The target is a phage tail protein from Pectobacteriaceae.

Target sequence: METINYNGTTICVLDDSDMLTDCPIGAYAVIEDSGHYVAVRVGETDAPAIHIDPVPTLEDALDIIAGRLSFFA

Starting minibinder sequence: NSPEEIRRRRIMKHKKEIAAIVSAQFKEYIKAGMSYKEAEEESKIFLPKLLRMMERAGITDPELISFAERAVKMALLVYKKMVPPQ

This is the structural model for those sequences.
Amino acid sequence: METINYNGTTICVLDDSDMLTDCPIGAYAVIEDSGHYVAVRVGETDAPAIHIDPVPTLEDALDIIAGRLSFFA
Amino acid sequence: NSPEEIRRRRIMKHKKEIAAIVSAQFKEYIKAGMSYKEAEEESKIFLPKLLRMMERAGITDPELISFAERAVKMALLVYKKMVPPQ
Repeated sequence: METINYNGTTICVLDDSDMLTDCPIGAYAVIEDSGHYVAVRVGETDAPAIHIDPVPTLEDALDIIAGRLSFFA
Repeated sequence: NSPEEIRRRRIMKHKKEIAAIVSAQFKEYIKAGMSYKEAEEESKIFLPKLLRMMERAGITDPELISFAERAVKMALLVYKKMVPPQ
């Protein structure tokens, strides 16, 4: 699992062996499926996606997360 | 204003509604303690029910039908990473 700190917020980039339950509650995470990526917000009992359609690159998913974090300092 | 703008707003409204219904259903799977395999099997029953619900509400645009299918697939992908294999 790769982790990125963005303005004090943890972003977890999961590989095939990683689980969302390994992420800190309140973190953002990126998961990959069949060459597409989904950004989620990790909760205690859920991890809702923060966008509707999977994106084609990791950078796109990170941009979605970064956009949310930058909008509210 | 434009017919295209009105259609886009209606599409976005229905996407939000569909996403909320899918999210609520998968929260029920979490509460029930379902494994990924159990949730996958239940989602195969849920998706046709969702599509029938949409049809009854007059939501028949192919773009929205495709969206509902993708929303269920995305929720399963997230679910797979939420629950341990057991």

All structures and effects on binding described here are computational predictions, and none has been tested by experiment.

Round 1 makes the binder substitution K27→S in helix 1, and the modelled interaction is essentially unchanged. K27 forms a salt bridge with target D46, whereas serine only grazes target T45, so the bridge appears dispensable. The starting design remains the incumbent.

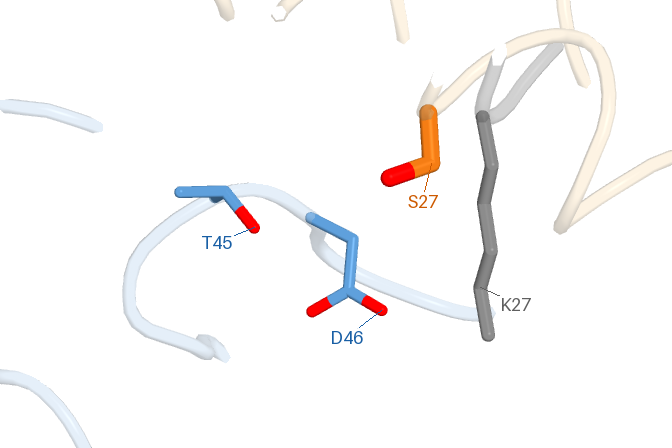
K27→S beside target T45 and D46, with the old side chain gray, the new one orange and target residues blue. In every panel, a dashed line is a polar contact in that particular model; the text goes by what most predictions agree on, which may be fewer bonds.

In round 2, I30→L leaves the modelled interface about as good as before. Leucine rests against target T45, which isoleucine only brushes, but this brings no evident advantage and I30 stays.

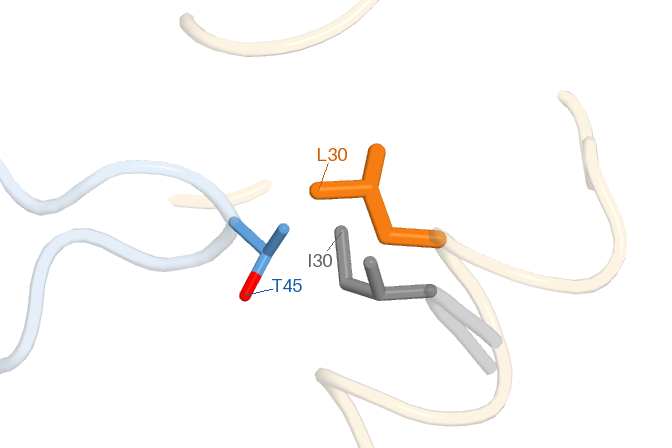
I30→L with target T45.

Round 3 tests A32→K, and the modelled interaction holds steady. Neither side chain makes lasting contact with the target from this helix 1 position, and the substitution is not kept.

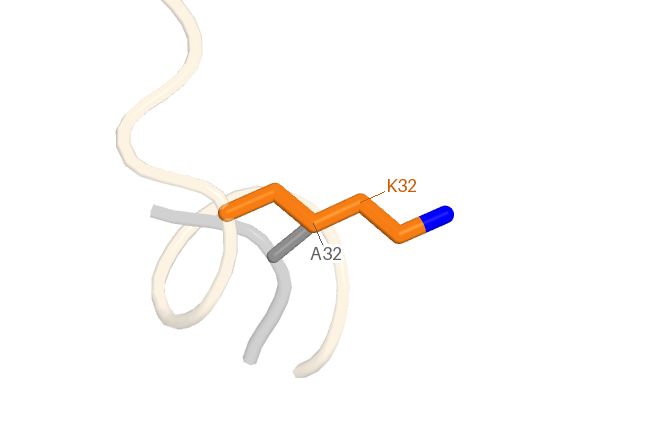
A32→K, with no target residue near enough to show.

Round 4 combines K81→V and P84→K, and the modelled interaction gets weaker. K81, in helix 3, hydrogen-bonds to the backbone of target D15, D16 and D18, lies against target L20 and I31, and shares a main-chain hydrogen bond with that leucine. Binder loop residue P84 merely skims target M19. The variant cannot be placed reliably and is dropped. Valine's side chain cannot donate hydrogen bonds, a plausible cause, although the two substitutions are not separated.

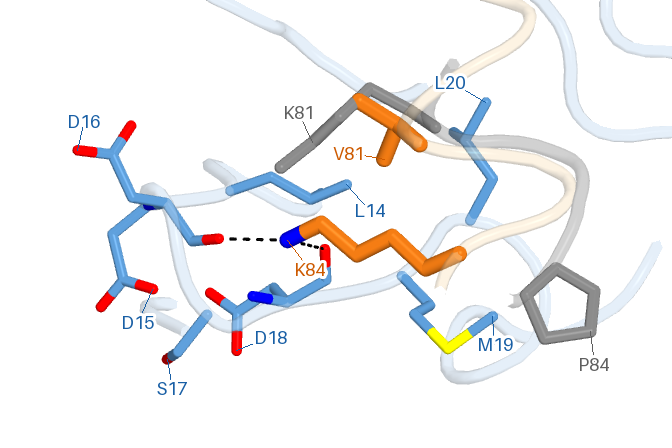
K81→V and P84→K with target residues L14 through L20.

With L77→R in round 5, the modelled interface improves. In helix 3, L77 lies against target I31 and D33. Arginine gives up the former, forms a salt bridge with the latter and reaches target P54. A positive group probably suits the neighboring carboxylate better than a hydrocarbon does. This variant becomes the incumbent.

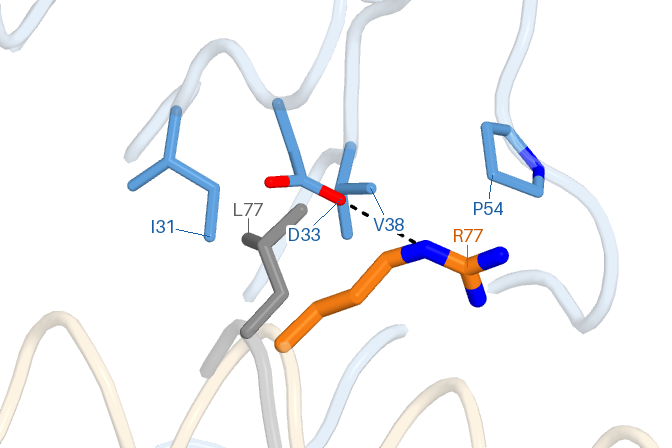
L77→R with target I31, D33, V38 and P54.

Round 6 pairs K27→H with R77→N, and the modelled interface deteriorates sharply. The incumbent's K27 and R77 form salt bridges with target D46 and D33, respectively. With shorter, largely uncharged replacements, no dependable binding arrangement emerges, and the pair is rejected. Rounds 1 and 5 point to the loss of R77 as the likelier cause, but histidine may also contribute.

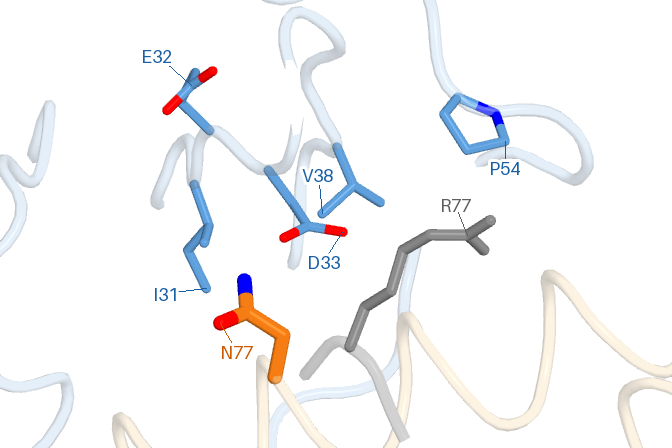
R77→N with target I31, E32, D33, V38 and P54.

In round 7, R70→N makes the modelled interaction much weaker. R70, in helix 3, contacts target I52 and forms a salt bridge with target D53, while asparagine holds no stable contact. The binder shifts, and its M74 loses target A49, H51 and I52. Binder K15 takes over the arginine's partners without rescuing the design, suggesting that R70 helps position helix 3 as well as supplying charge. R70 is retained.

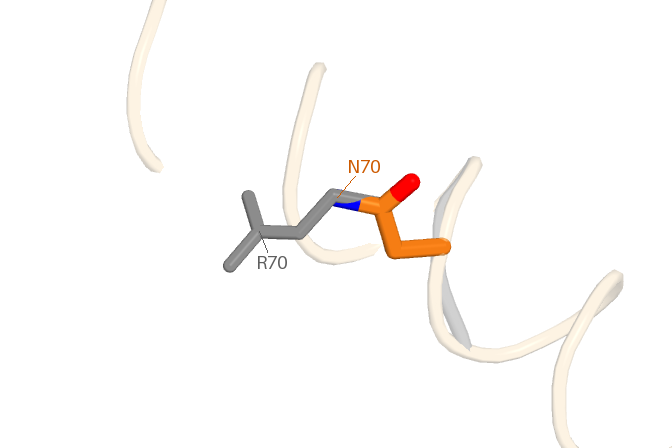
R70→N, with the old binder overlaid on the new pose and no target residue within drawing range.

Round 8 introduces K80→A, and the modelled interface deteriorates greatly. Both side chains only graze target M19. Elsewhere, binder R70 loses target I52 and binder M74 loses target H51, but these small changes do not explain so large an effect. The incumbent stands.

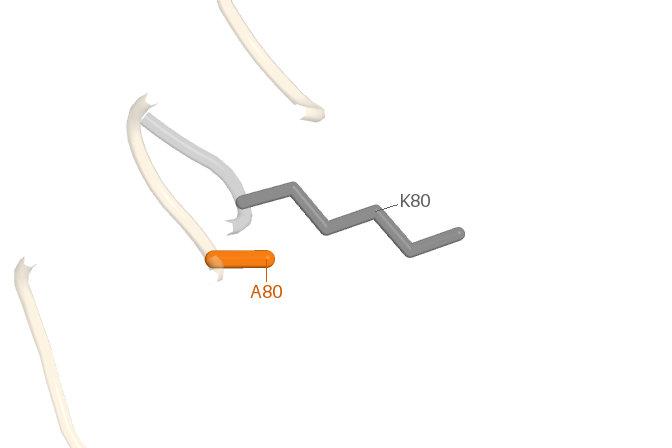
K80→A, with no target residue close enough to appear.

V78→L and K81→I come together in round 9, and the modelled interaction gets far weaker. In the incumbent, V78 sits against target A47 and K81 bonds to the backbone of the target loop around D16. The variant has no trustworthy placement and is discarded. As in round 4, a branched hydrocarbon replaces the lysine, although crowding by the larger residue at position 78 could also matter.

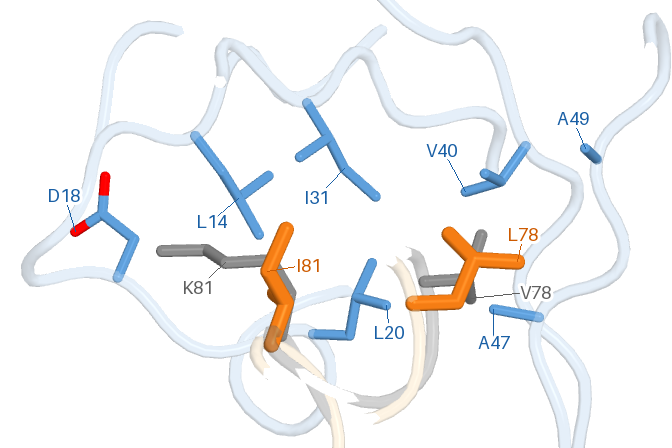
V78→L and K81→I with target L14, D18, L20, I31, V40, A47 and A49.

Round 10 applies F67→E and M74→W, and the modelled interface deteriorates. F67 leans on target I52, whereas glutamate brings a negative charge near target D53. M74 spans target V38, A49 and H51 through P54; tryptophan keeps V38 and P54 but otherwise turns toward target I31, D33, H36 and Y37. Binder R70, R77 and V78 also lose contacts, while binder K15 engages target I52 and D53. Charge repulsion and excess bulk are both plausible causes, and neither substitution is kept.

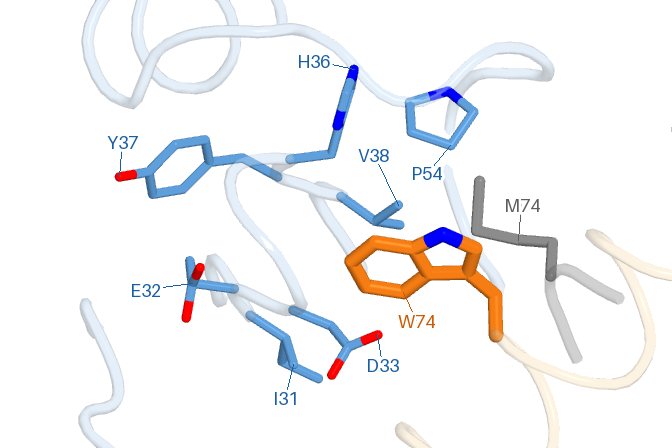
M74→W with target I31, E32, D33, H36, Y37, V38 and P54.

After V83→L in round 11, the modelled interaction is weaker. Either residue in this binder loop scarcely meets target M19. Binder I30 gains contact with target D46, but binder K81 loses its hydrogen bond to the backbone of target D16. The larger side chain may disturb the nearby lysine indirectly, and V83 stays.

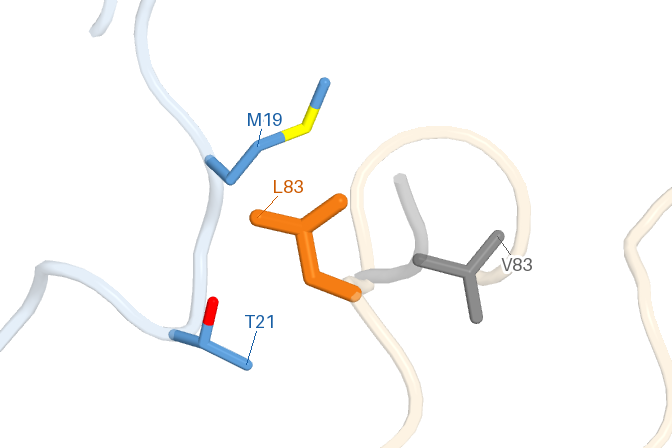
V83→L with target M19 and T21.

Round 12 tests M74→I, and the modelled interface deteriorates. Of the broad target patch under methionine, isoleucine reaches only V38 and P54. The binder moves, and its R70 loses the salt bridge to target D53. New contacts from binder M12 and K15, to target I52 and D53 respectively, do not compensate. A long, flexible side chain seems to fit better than a short, branched one, and M74 is retained.

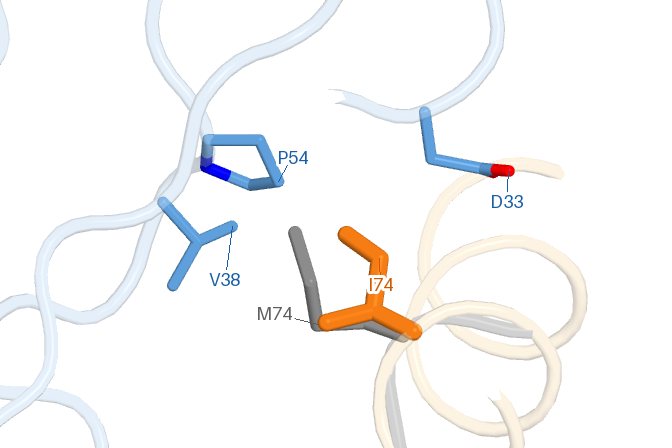
M74→I with target D33, V38 and P54, the old binder superimposed on the new pose.

In round 13, F67→S and R70→W together make the modelled interaction weaker. Serine gives up the phenylalanine's contact with target I52 and only brushes target D53. Tryptophan settles against target H36 and P54 but cannot replace the arginine's salt bridge. Binder K15 again pairs with target D53, while binder M74 and R77 lose some packing. Either substitution could be responsible, and both are dropped.

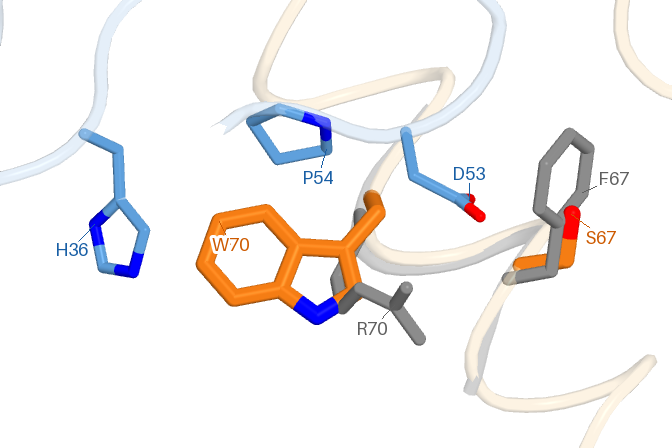
F67→S and R70→W with target H36, D53 and P54, the old binder overlaid on the new pose.

Round 14 combines K15→M and S23→N in helix 1, and the modelled interaction gets stronger. S23 hardly reaches target D46, whereas the longer asparagine hydrogen-bonds to it. Neither residue at binder position 15 has a persistent target contact. The gain comes despite binder R70 and M74 losing packing against target I52, and binder R77 against target D33. The new hydrogen bond is a plausible contributor, but its effect is not isolated. Both substitutions enter the incumbent.

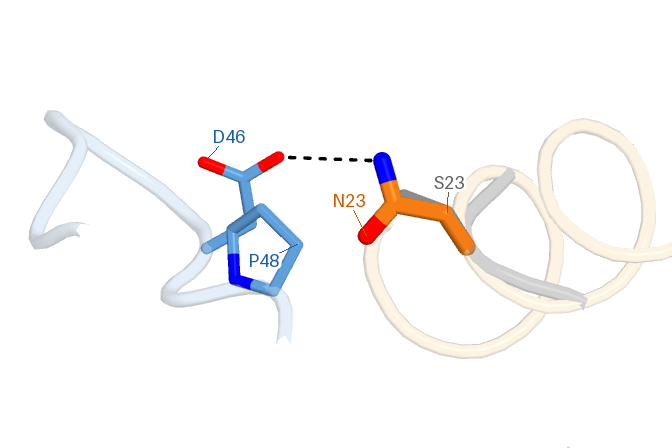
S23→N with target D46 and P48.

With I30→F in round 15, the modelled interface improves. Isoleucine only skims target T45, while phenylalanine covers both it and target T21. Binder K31, R77 and P84 also gain packing against target T45, D33 and M19, respectively. Because leucine reaches only target T45 and brings no benefit in round 2, the ring's wider span may be what helps. F30 is carried forward.

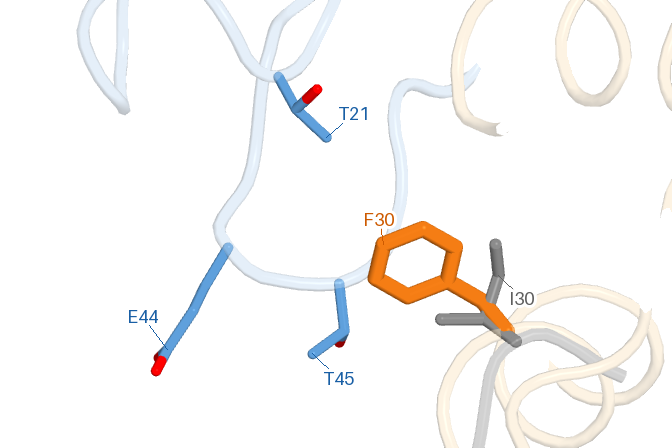
I30→F with target T21, E44 and T45.

Round 16 applies M74→I to this incumbent, and the modelled interaction weakens. Isoleucine keeps target V38 and P54 but loses target A49 and D53. Binder M12 and M15 pick up target I52, and binder R77 bonds to the backbone of target E32, yet binder F30, R77 and P84 each lose packing. As in round 12, methionine's reach appears to matter, and M74 stays.

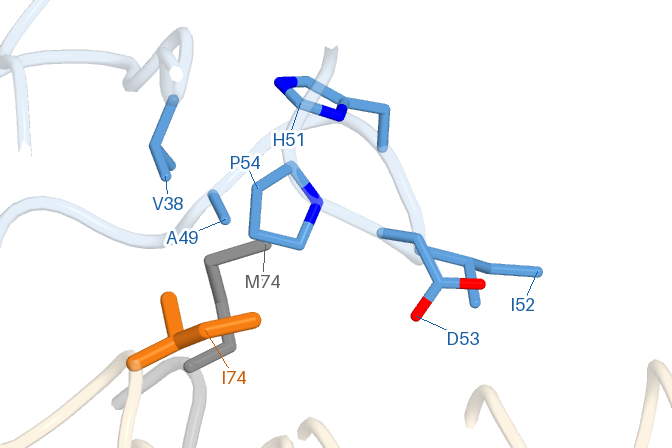
M74→I with target V38, A49, H51, I52, D53 and P54.

In round 17, K81→M causes the modelled interface to deteriorate. Methionine preserves the packing against target L20 and I31 and the main-chain hydrogen bond, and adds target L14. However, the bonds to the backbone of target D15, D16 and D18 disappear. Binder R77 gains a salt bridge with target D16, while binder F30 and M74 lose contacts. This single substitution suggests that hydrophobic packing cannot replace lysine's ammonium group, consistent with rounds 4 and 9. K81 is retained.

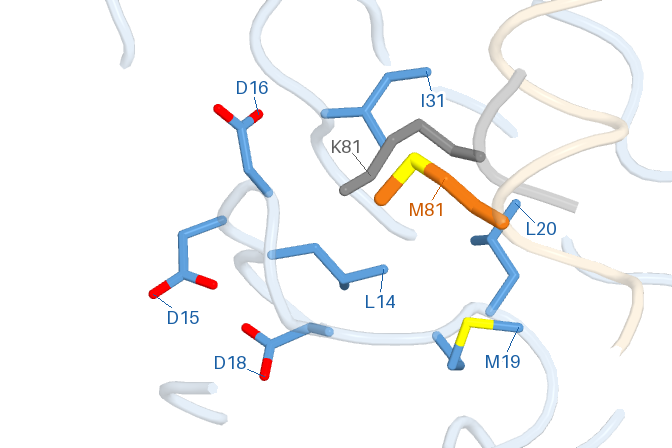
K81→M with target L14, D15, D16, D18, M19, L20 and I31.

The best design in the series is the round 15 variant, carrying K15→M, S23→N, I30→F and L77→R. Its modelled interaction is much stronger than that of the starting design, and its interface is predicted with confidence.

Final sequence: NSPEEIRRRRIMKHMKEIAAIVNAQFKEYFKAGMSYKEAEEESKIFLPKLLRMMERAGITDPELISFAERAVKMALRVYKKMVPPQ

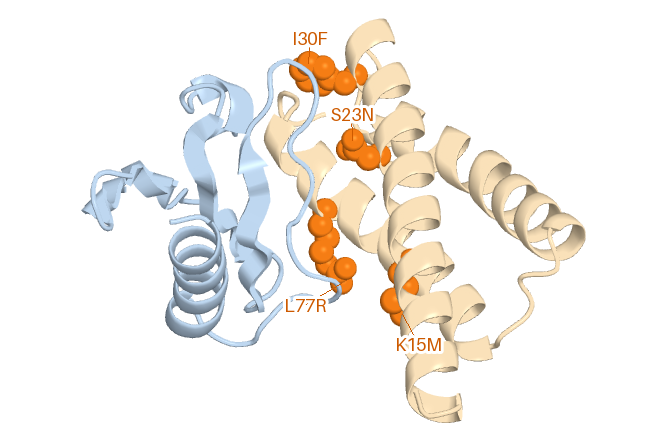
The final complex, with the target pale blue, the binder pale orange and side chains that differ from the start as orange spheres.

The predictions favor a binder whose helix 3 combines positive charges with closely fitted hydrophobic side chains. Binder R70 and R77 pair with target D53 and D33, while binder K81 donates hydrogen bonds to the backbone of target D15, D16 and D18. Among these charges, a flexible methionine at position 74 covers target V38, A49, D53 and P54. Further packing comes from binder F67 on target I52, binder V78 on target V40 and A47, and binder M82 on target L20 and D46, although none of these is varied alone. On helix 1, the predictions favor an aromatic residue at position 30 against target T21 and T45, and an asparagine at position 23, tested only alongside M15, that bonds to target D46.

They disfavor uncharged replacements at binder positions 70, 77 and 81, and isoleucine at 74. Paired substitutions also caution against tryptophan at 74 and an acidic residue at 67, near target D53. Binder K80 and V83 are best retained as well, since K80→A and V83→L weaken the modelled interaction even though these positions hardly meet the target.